A binder for this site on the nuclear pore complex protein Nup50 has to cover an exposed, hydrophobic β-sheet surface while accommodating the charged and polar side chains around it.

Target sequence: MEREETDEPPKVDVKEVKEDDAFYSKKCKLFYKKDSEFKEKGVGTLHLKKSNDDKVQLLIRADTNLGHILLNILLQASLHVSRLGKNNVMVVCVPNPPVDEKNPSSPVPLLIRVKTSEDADQLHQLLEEKKA

Starting minibinder sequence: SEEEMLIALLSALIEFMQSVREMRRRQRYKKSYKSKNNGEFDFEDEDLFDEDMMREFRKVMREILRKIIKIRRKSQ

The 76-residue binder has two helices joined by a loop. Helix 1 lies across target F38, M90, V92 and P109, the loop reaches target K29, F31 and R113, and helix 2 covers target L84 and G85. All structures and outcomes here are computed, so the rankings reflect predictions rather than measured affinities. Each candidate is made from, and compared with, the best design so far, called the incumbent.

## Candidate 1: I64Y

The helix 2 replacement I64Y ranks lower than the starting design. Binder I64 only grazes target H80, and the tyrosine variant cannot be placed reliably, so its contacts offer no explanation.

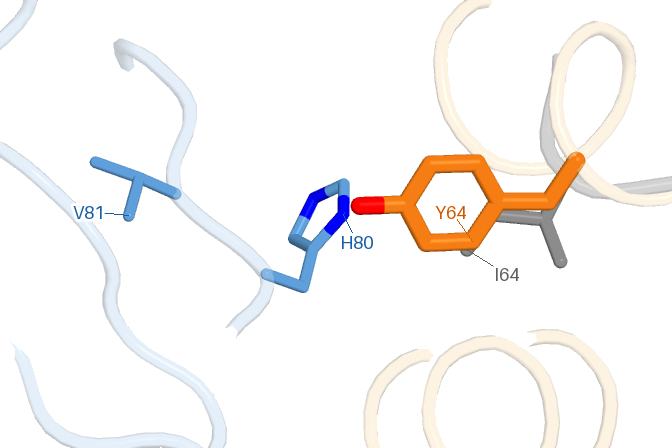
I64Y is laid onto the earlier pose near target H80 and V81, with the old side chain gray, the new one orange and target residues blue. In every panel, a dashed line is a polar contact in that particular model; the text follows the consensus of the predictions, so the two can differ.

## Candidate 2: S19Y and F41E

Together, S19Y and F41E are predicted to weaken binding. Binder S19 in helix 1 rests against target K33, while loop residue F41 brushes target K27. The candidate has no dependable pose, and neither replacement can be singled out.

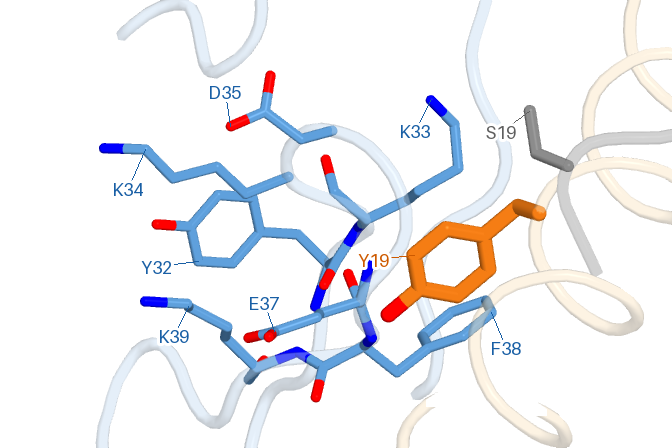
S19Y is laid onto the earlier pose beside target K33, E37 and F38.

## Candidate 3: L48V

With L48V, the modelled interaction gets weaker. The original loop leucine lies against target F31 and F38. A shorter, β-branched valine may reach these rings poorly, although its placement is uncertain.

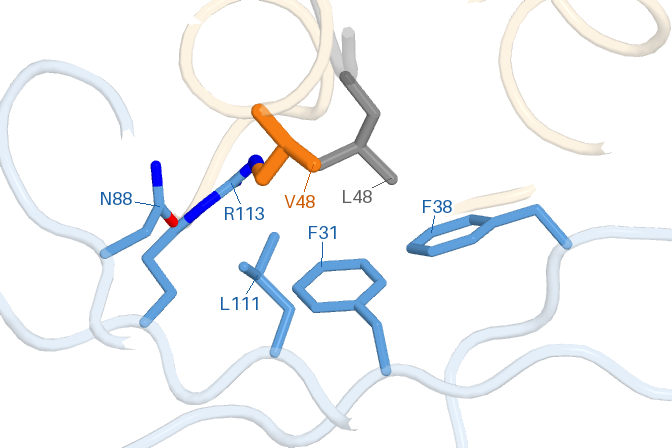
L48V is shown with target F31, F38 and R113.

## Candidate 4: L9E and M53F

The pair L9E and M53F ranks far higher, and both replacements are carried forward. In helix 1, E9 keeps the leucine's contacts with target H80 and V92, adds a hydrogen bond to H80 and reaches target P107. In helix 2, F53 meets target L84, G85 and L111, as methionine did.

The flat, rigid ring plausibly covers this patch better, since glycine leaves the target backbone exposed, while glutamate offers the histidine a polar partner. This candidate alone cannot divide the credit.

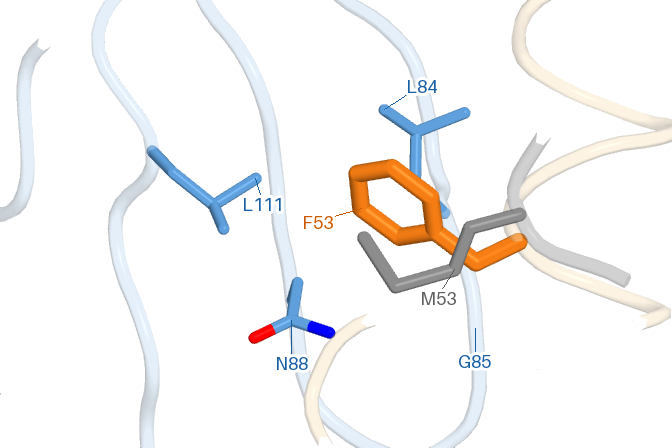
M53F is shown against target L84, G85, N88 and L111.

## Candidate 5: L13Q and F53Y

Combining L13Q with F53Y is computed to be unfavorable. Binder L13 contacts target M90 and P109. In a shifted pose, Q13 meets target L84 and M90 and hydrogen-bonds to S82 and the R83 backbone, while binder Y53 retains only target G85. The new hydrogen bonds apparently do not repay the lost nonpolar packing.

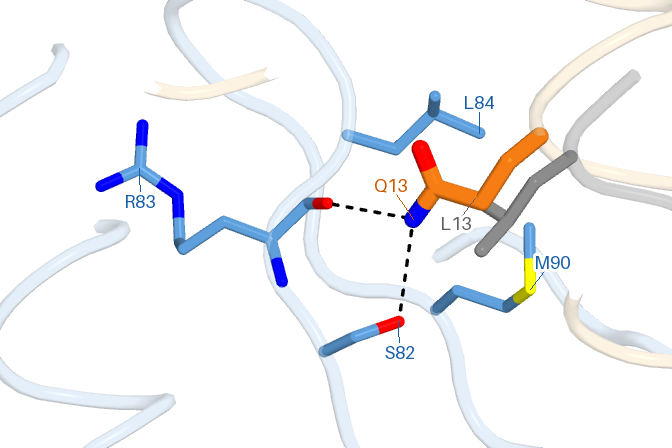
L13Q appears near target S82, R83, L84 and M90, with the old binder laid onto the new pose.

## Candidate 6: R26H and F49W

The candidate carrying R26H and F49W ranks lower. Binder position 26 loses its marginal contact with target E37. In the loop, W49 meets target F38 just as phenylalanine does, so the larger ring finds no new partner. Either replacement could be responsible.

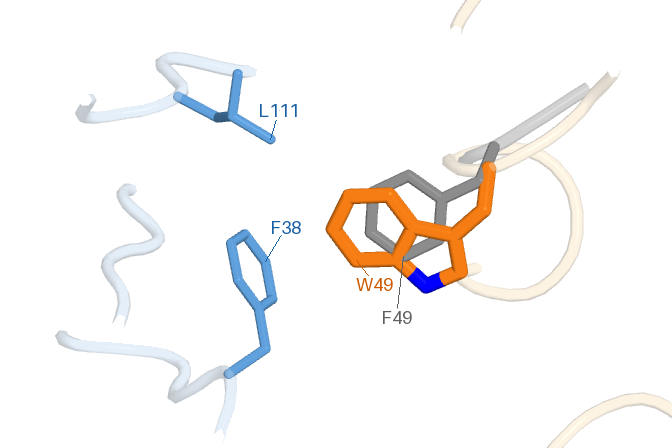
F49W is shown beside target F38 and L111.

## Candidate 7: A8E and F16L

A8E with F16L is predicted to weaken binding greatly. In the incumbent, A8 sits against target P107, and F16 spans target K33, F38 and P109. No reliable pose emerges. Removing the aromatic ring or crowding the proline with a charged group could each be costly.

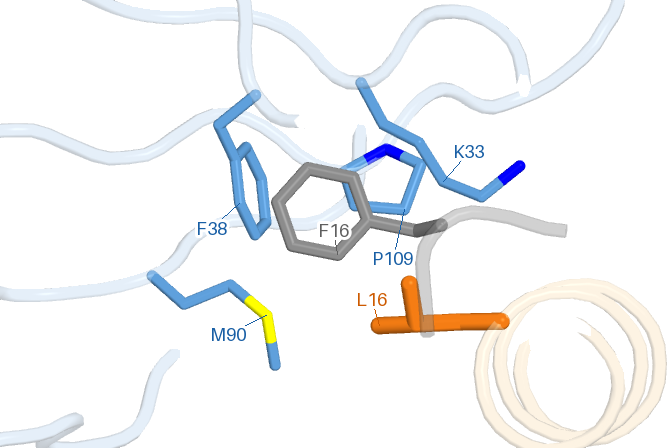
F16L is shown among target K33, F38, M90 and P109.

## Candidate 8: F53N

F53N makes the modelled interaction far weaker. The asparagine keeps target L84 and hydrogen-bonds to the G85 backbone, but loses L111, and the pose shifts. This single replacement suggests that broad nonpolar coverage matters more here than a hydrogen bond.

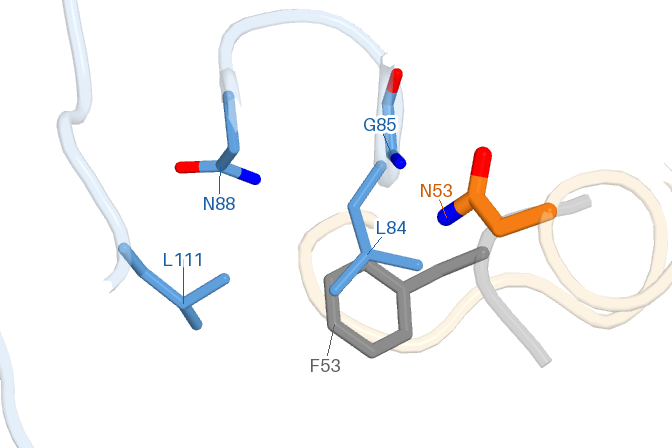
F53N is shown with target L84, G85 and L111.

## Candidate 9: D42I

D42I ranks below the incumbent. Neither side chain at this loop position holds a lasting contact with the target. Binder E15 loses its salt bridge to target K33, so the effect may be indirect.

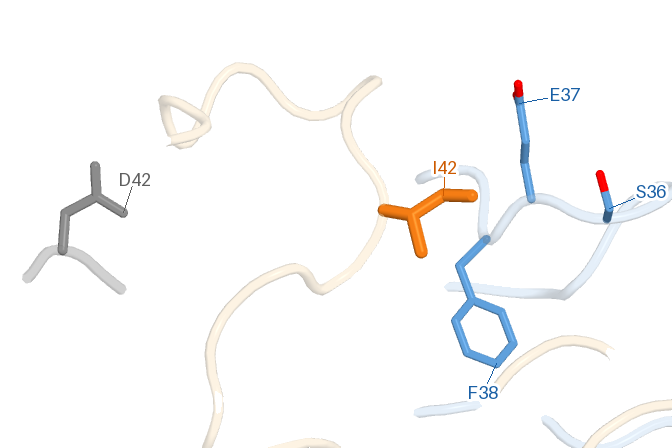
D42I appears with target S36, E37 and F38, with the old binder laid onto the new pose.

## Candidate 10: A12I

A12I leaves the ranking essentially unchanged and is not retained. The alanine touches target P109, and isoleucine extends to V92 and P107 as well. Binder E9 loses those same two partners and A8 loses P107, suggesting that packing is merely redistributed along helix 1.

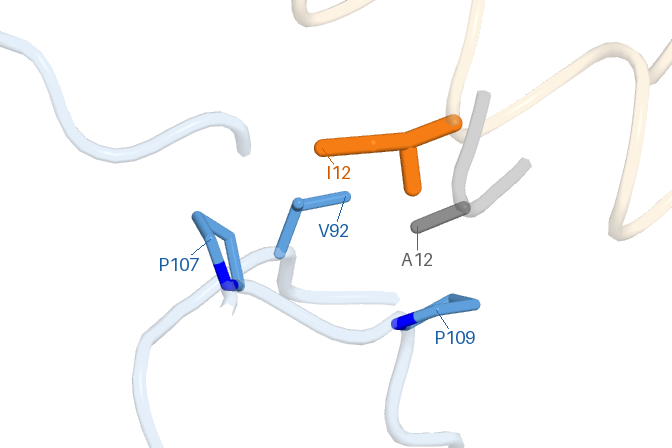
A12I is shown against target V92, P107 and P109.

## Candidate 11: E46M

The loop replacement E46M is computed to be unfavorable. Neither residue engages the target consistently, but binder F43 loses target K29 and R113. An altered loop conformation is a possible cause.

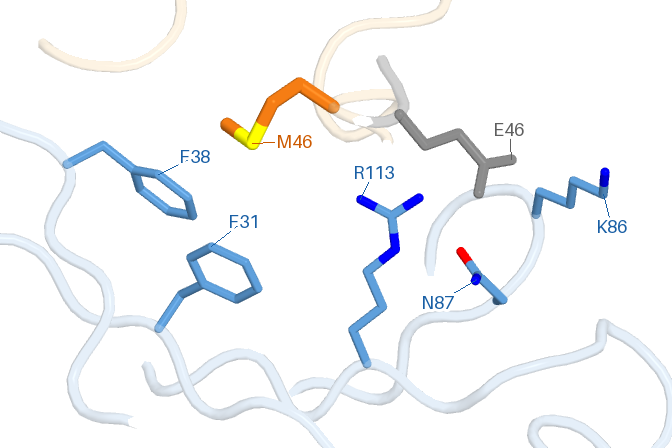
E46M is shown with target F31, F38, N87 and R113.

## Candidate 12: E44S and D50S

The modelled interaction weakens with E44S and D50S. Binder position 44 still only skims target R113, and position 50 loses its faint contact with target G85. Removing acidic groups near a basic target surface may be costly, though direct contacts explain little.

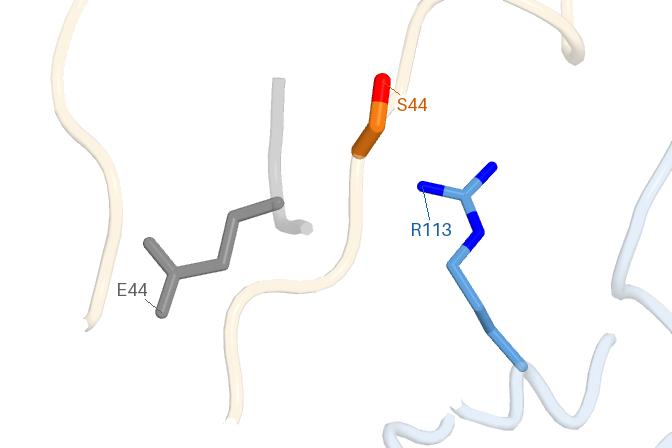
E44S appears near target R113, with the old binder laid onto the new pose.

## Candidate 13: L13F

L13F ranks far lower. The leucine fits against target M90 and P109, whereas the phenylalanine variant has no trustworthy pose. Both side chains are hydrophobic, so size or shape is the likelier problem.

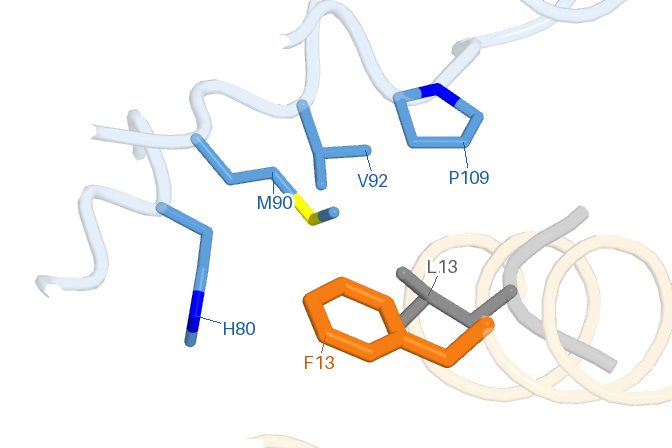
L13F is shown among target H80, M90, V92 and P109.

## Candidate 14: D50G and F53H

Pairing D50G with F53H is computed to be strongly unfavorable. The pose shifts, and binder position 50 loses its light touch on target G85. H53 merely grazes target L84, giving up G85 and L111. A smaller, polar ring probably covers this patch poorly, although glycine may also loosen the loop.

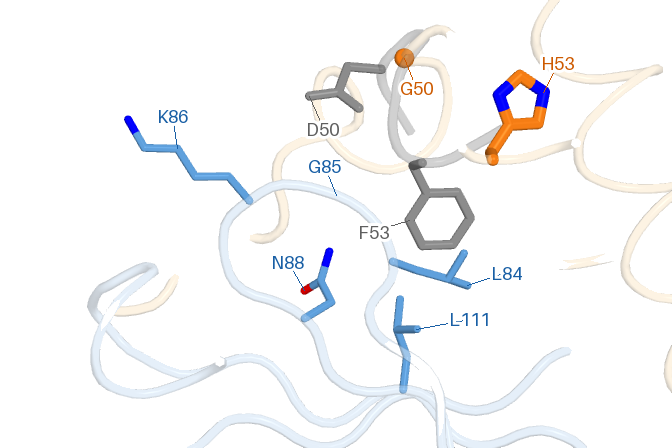
F53H and D50G are shown with target L84, G85, K86 and L111.

## Candidate 15: K67L

K67L is predicted to weaken binding. Both side chains at this helix 2 position scarcely reach target H80. Contacts lapse elsewhere, including that of binder A12 with target P109, but nothing local explains the result.

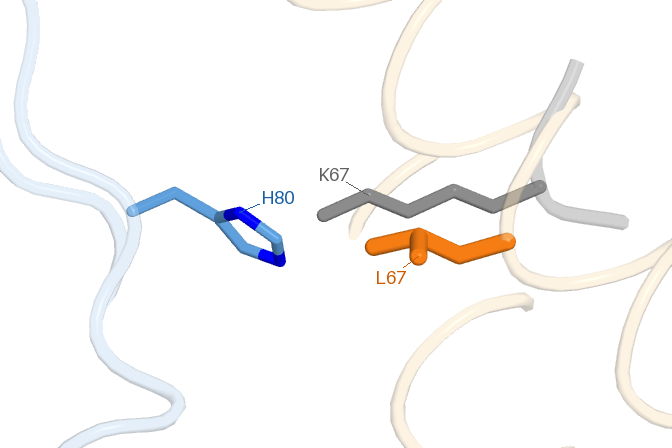
K67L is shown near target H80.

## Candidate 16: F53I

With F53I, the design ranks lower. Isoleucine holds target L84 but loses G85 and L111. The penalty is milder than for asparagine, which suggests that hydrophobicity helps but does not substitute for the reach of the phenyl ring.

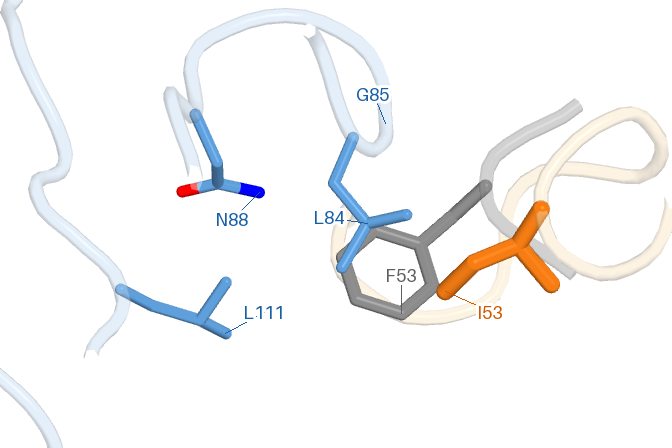
F53I is shown beside target L84, G85 and L111.

## Candidate 17: L48Q

L48Q makes the modelled interaction far stronger and joins the incumbent. The leucine lies against target F31, F38, L111 and R113. Glutamine stays against R113 and hydrogen-bonds to target N87, N88 and R113. Elsewhere, binder F16 gains target Y32 and binder S19 gains target E37 and F38, while binder F43 loses target K29 and R113.

An amide can both donate and accept hydrogen bonds, which probably anchors the loop to this polar cluster in a way that neither leucine nor valine can.

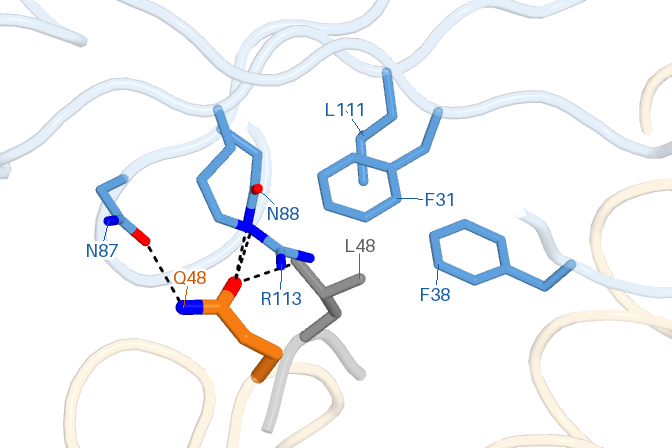
L48Q is shown among target F31, F38, N87, N88 and R113.

## Candidate 18: I64Y

Made on the current incumbent, I64Y ranks far lower. Binder I64 now rests on target H80, and tyrosine also reaches V92. The pose shifts, with binder E9 losing target V92 and binder M5 and A8 losing target P107. The bulky ring may displace helix 1, consistent with its lower ranking in both backgrounds.

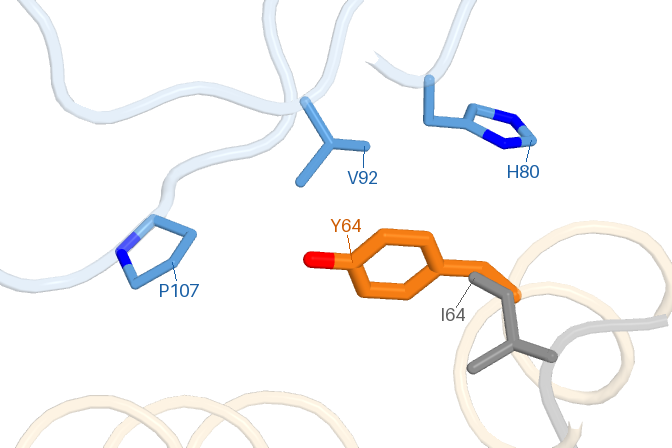
I64Y is shown with target H80, V92 and P107.

## The final design and what the target favors

The best design is candidate 17, which carries L9E, L48Q and M53F. It ranks far above the start, and its interface is predicted with confidence.

Final sequence: SEEEMLIAELSALIEFMQSVREMRRRQRYKKSYKSKNNGEFDFEDEDQFDEDFMREFRKVMREILRKIIKIRRKSQ

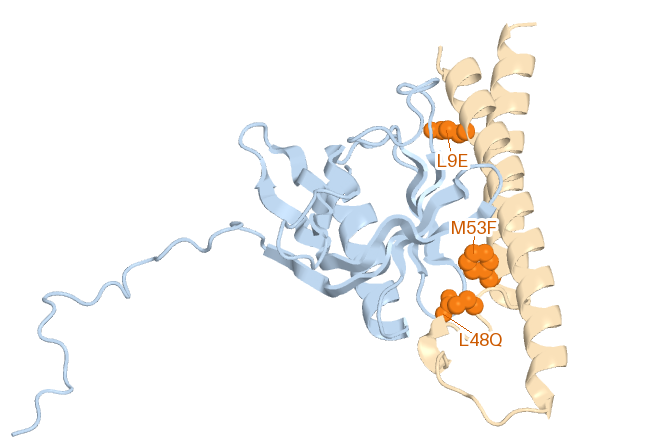
The final complex shows the target in pale blue and the binder in pale orange, with L9E, L48Q and M53F as orange spheres.

The predictions favor a hydrophobic center with closely matched shapes. Binder F53 covers target L84, G85 and L111, binder L13 fits against target M90, V92 and P109, and binder F57 meets target L84 and M90. Binder F16, V20, M23 and F49 gather around target F38.

At the rim, they favor polar side chains with specific partners, most clearly glutamine at binder position 48 for target N87, N88 and R113. Binder D45 forms salt bridges with target K29 and R113, and binder E15 with target K33, though neither is varied. Binder E9 is never tested alone, and its hydrogen bond to target H80 is not seen in the final model.

The predictions disfavor smaller or more polar substitutes for F53, phenylalanine at binder position 13, valine at 48 and tyrosine at 64. Candidates that remove the loop's acidic residues or binder K67 also rank lower, so a charged side chain with little direct contact should not be assumed free to change.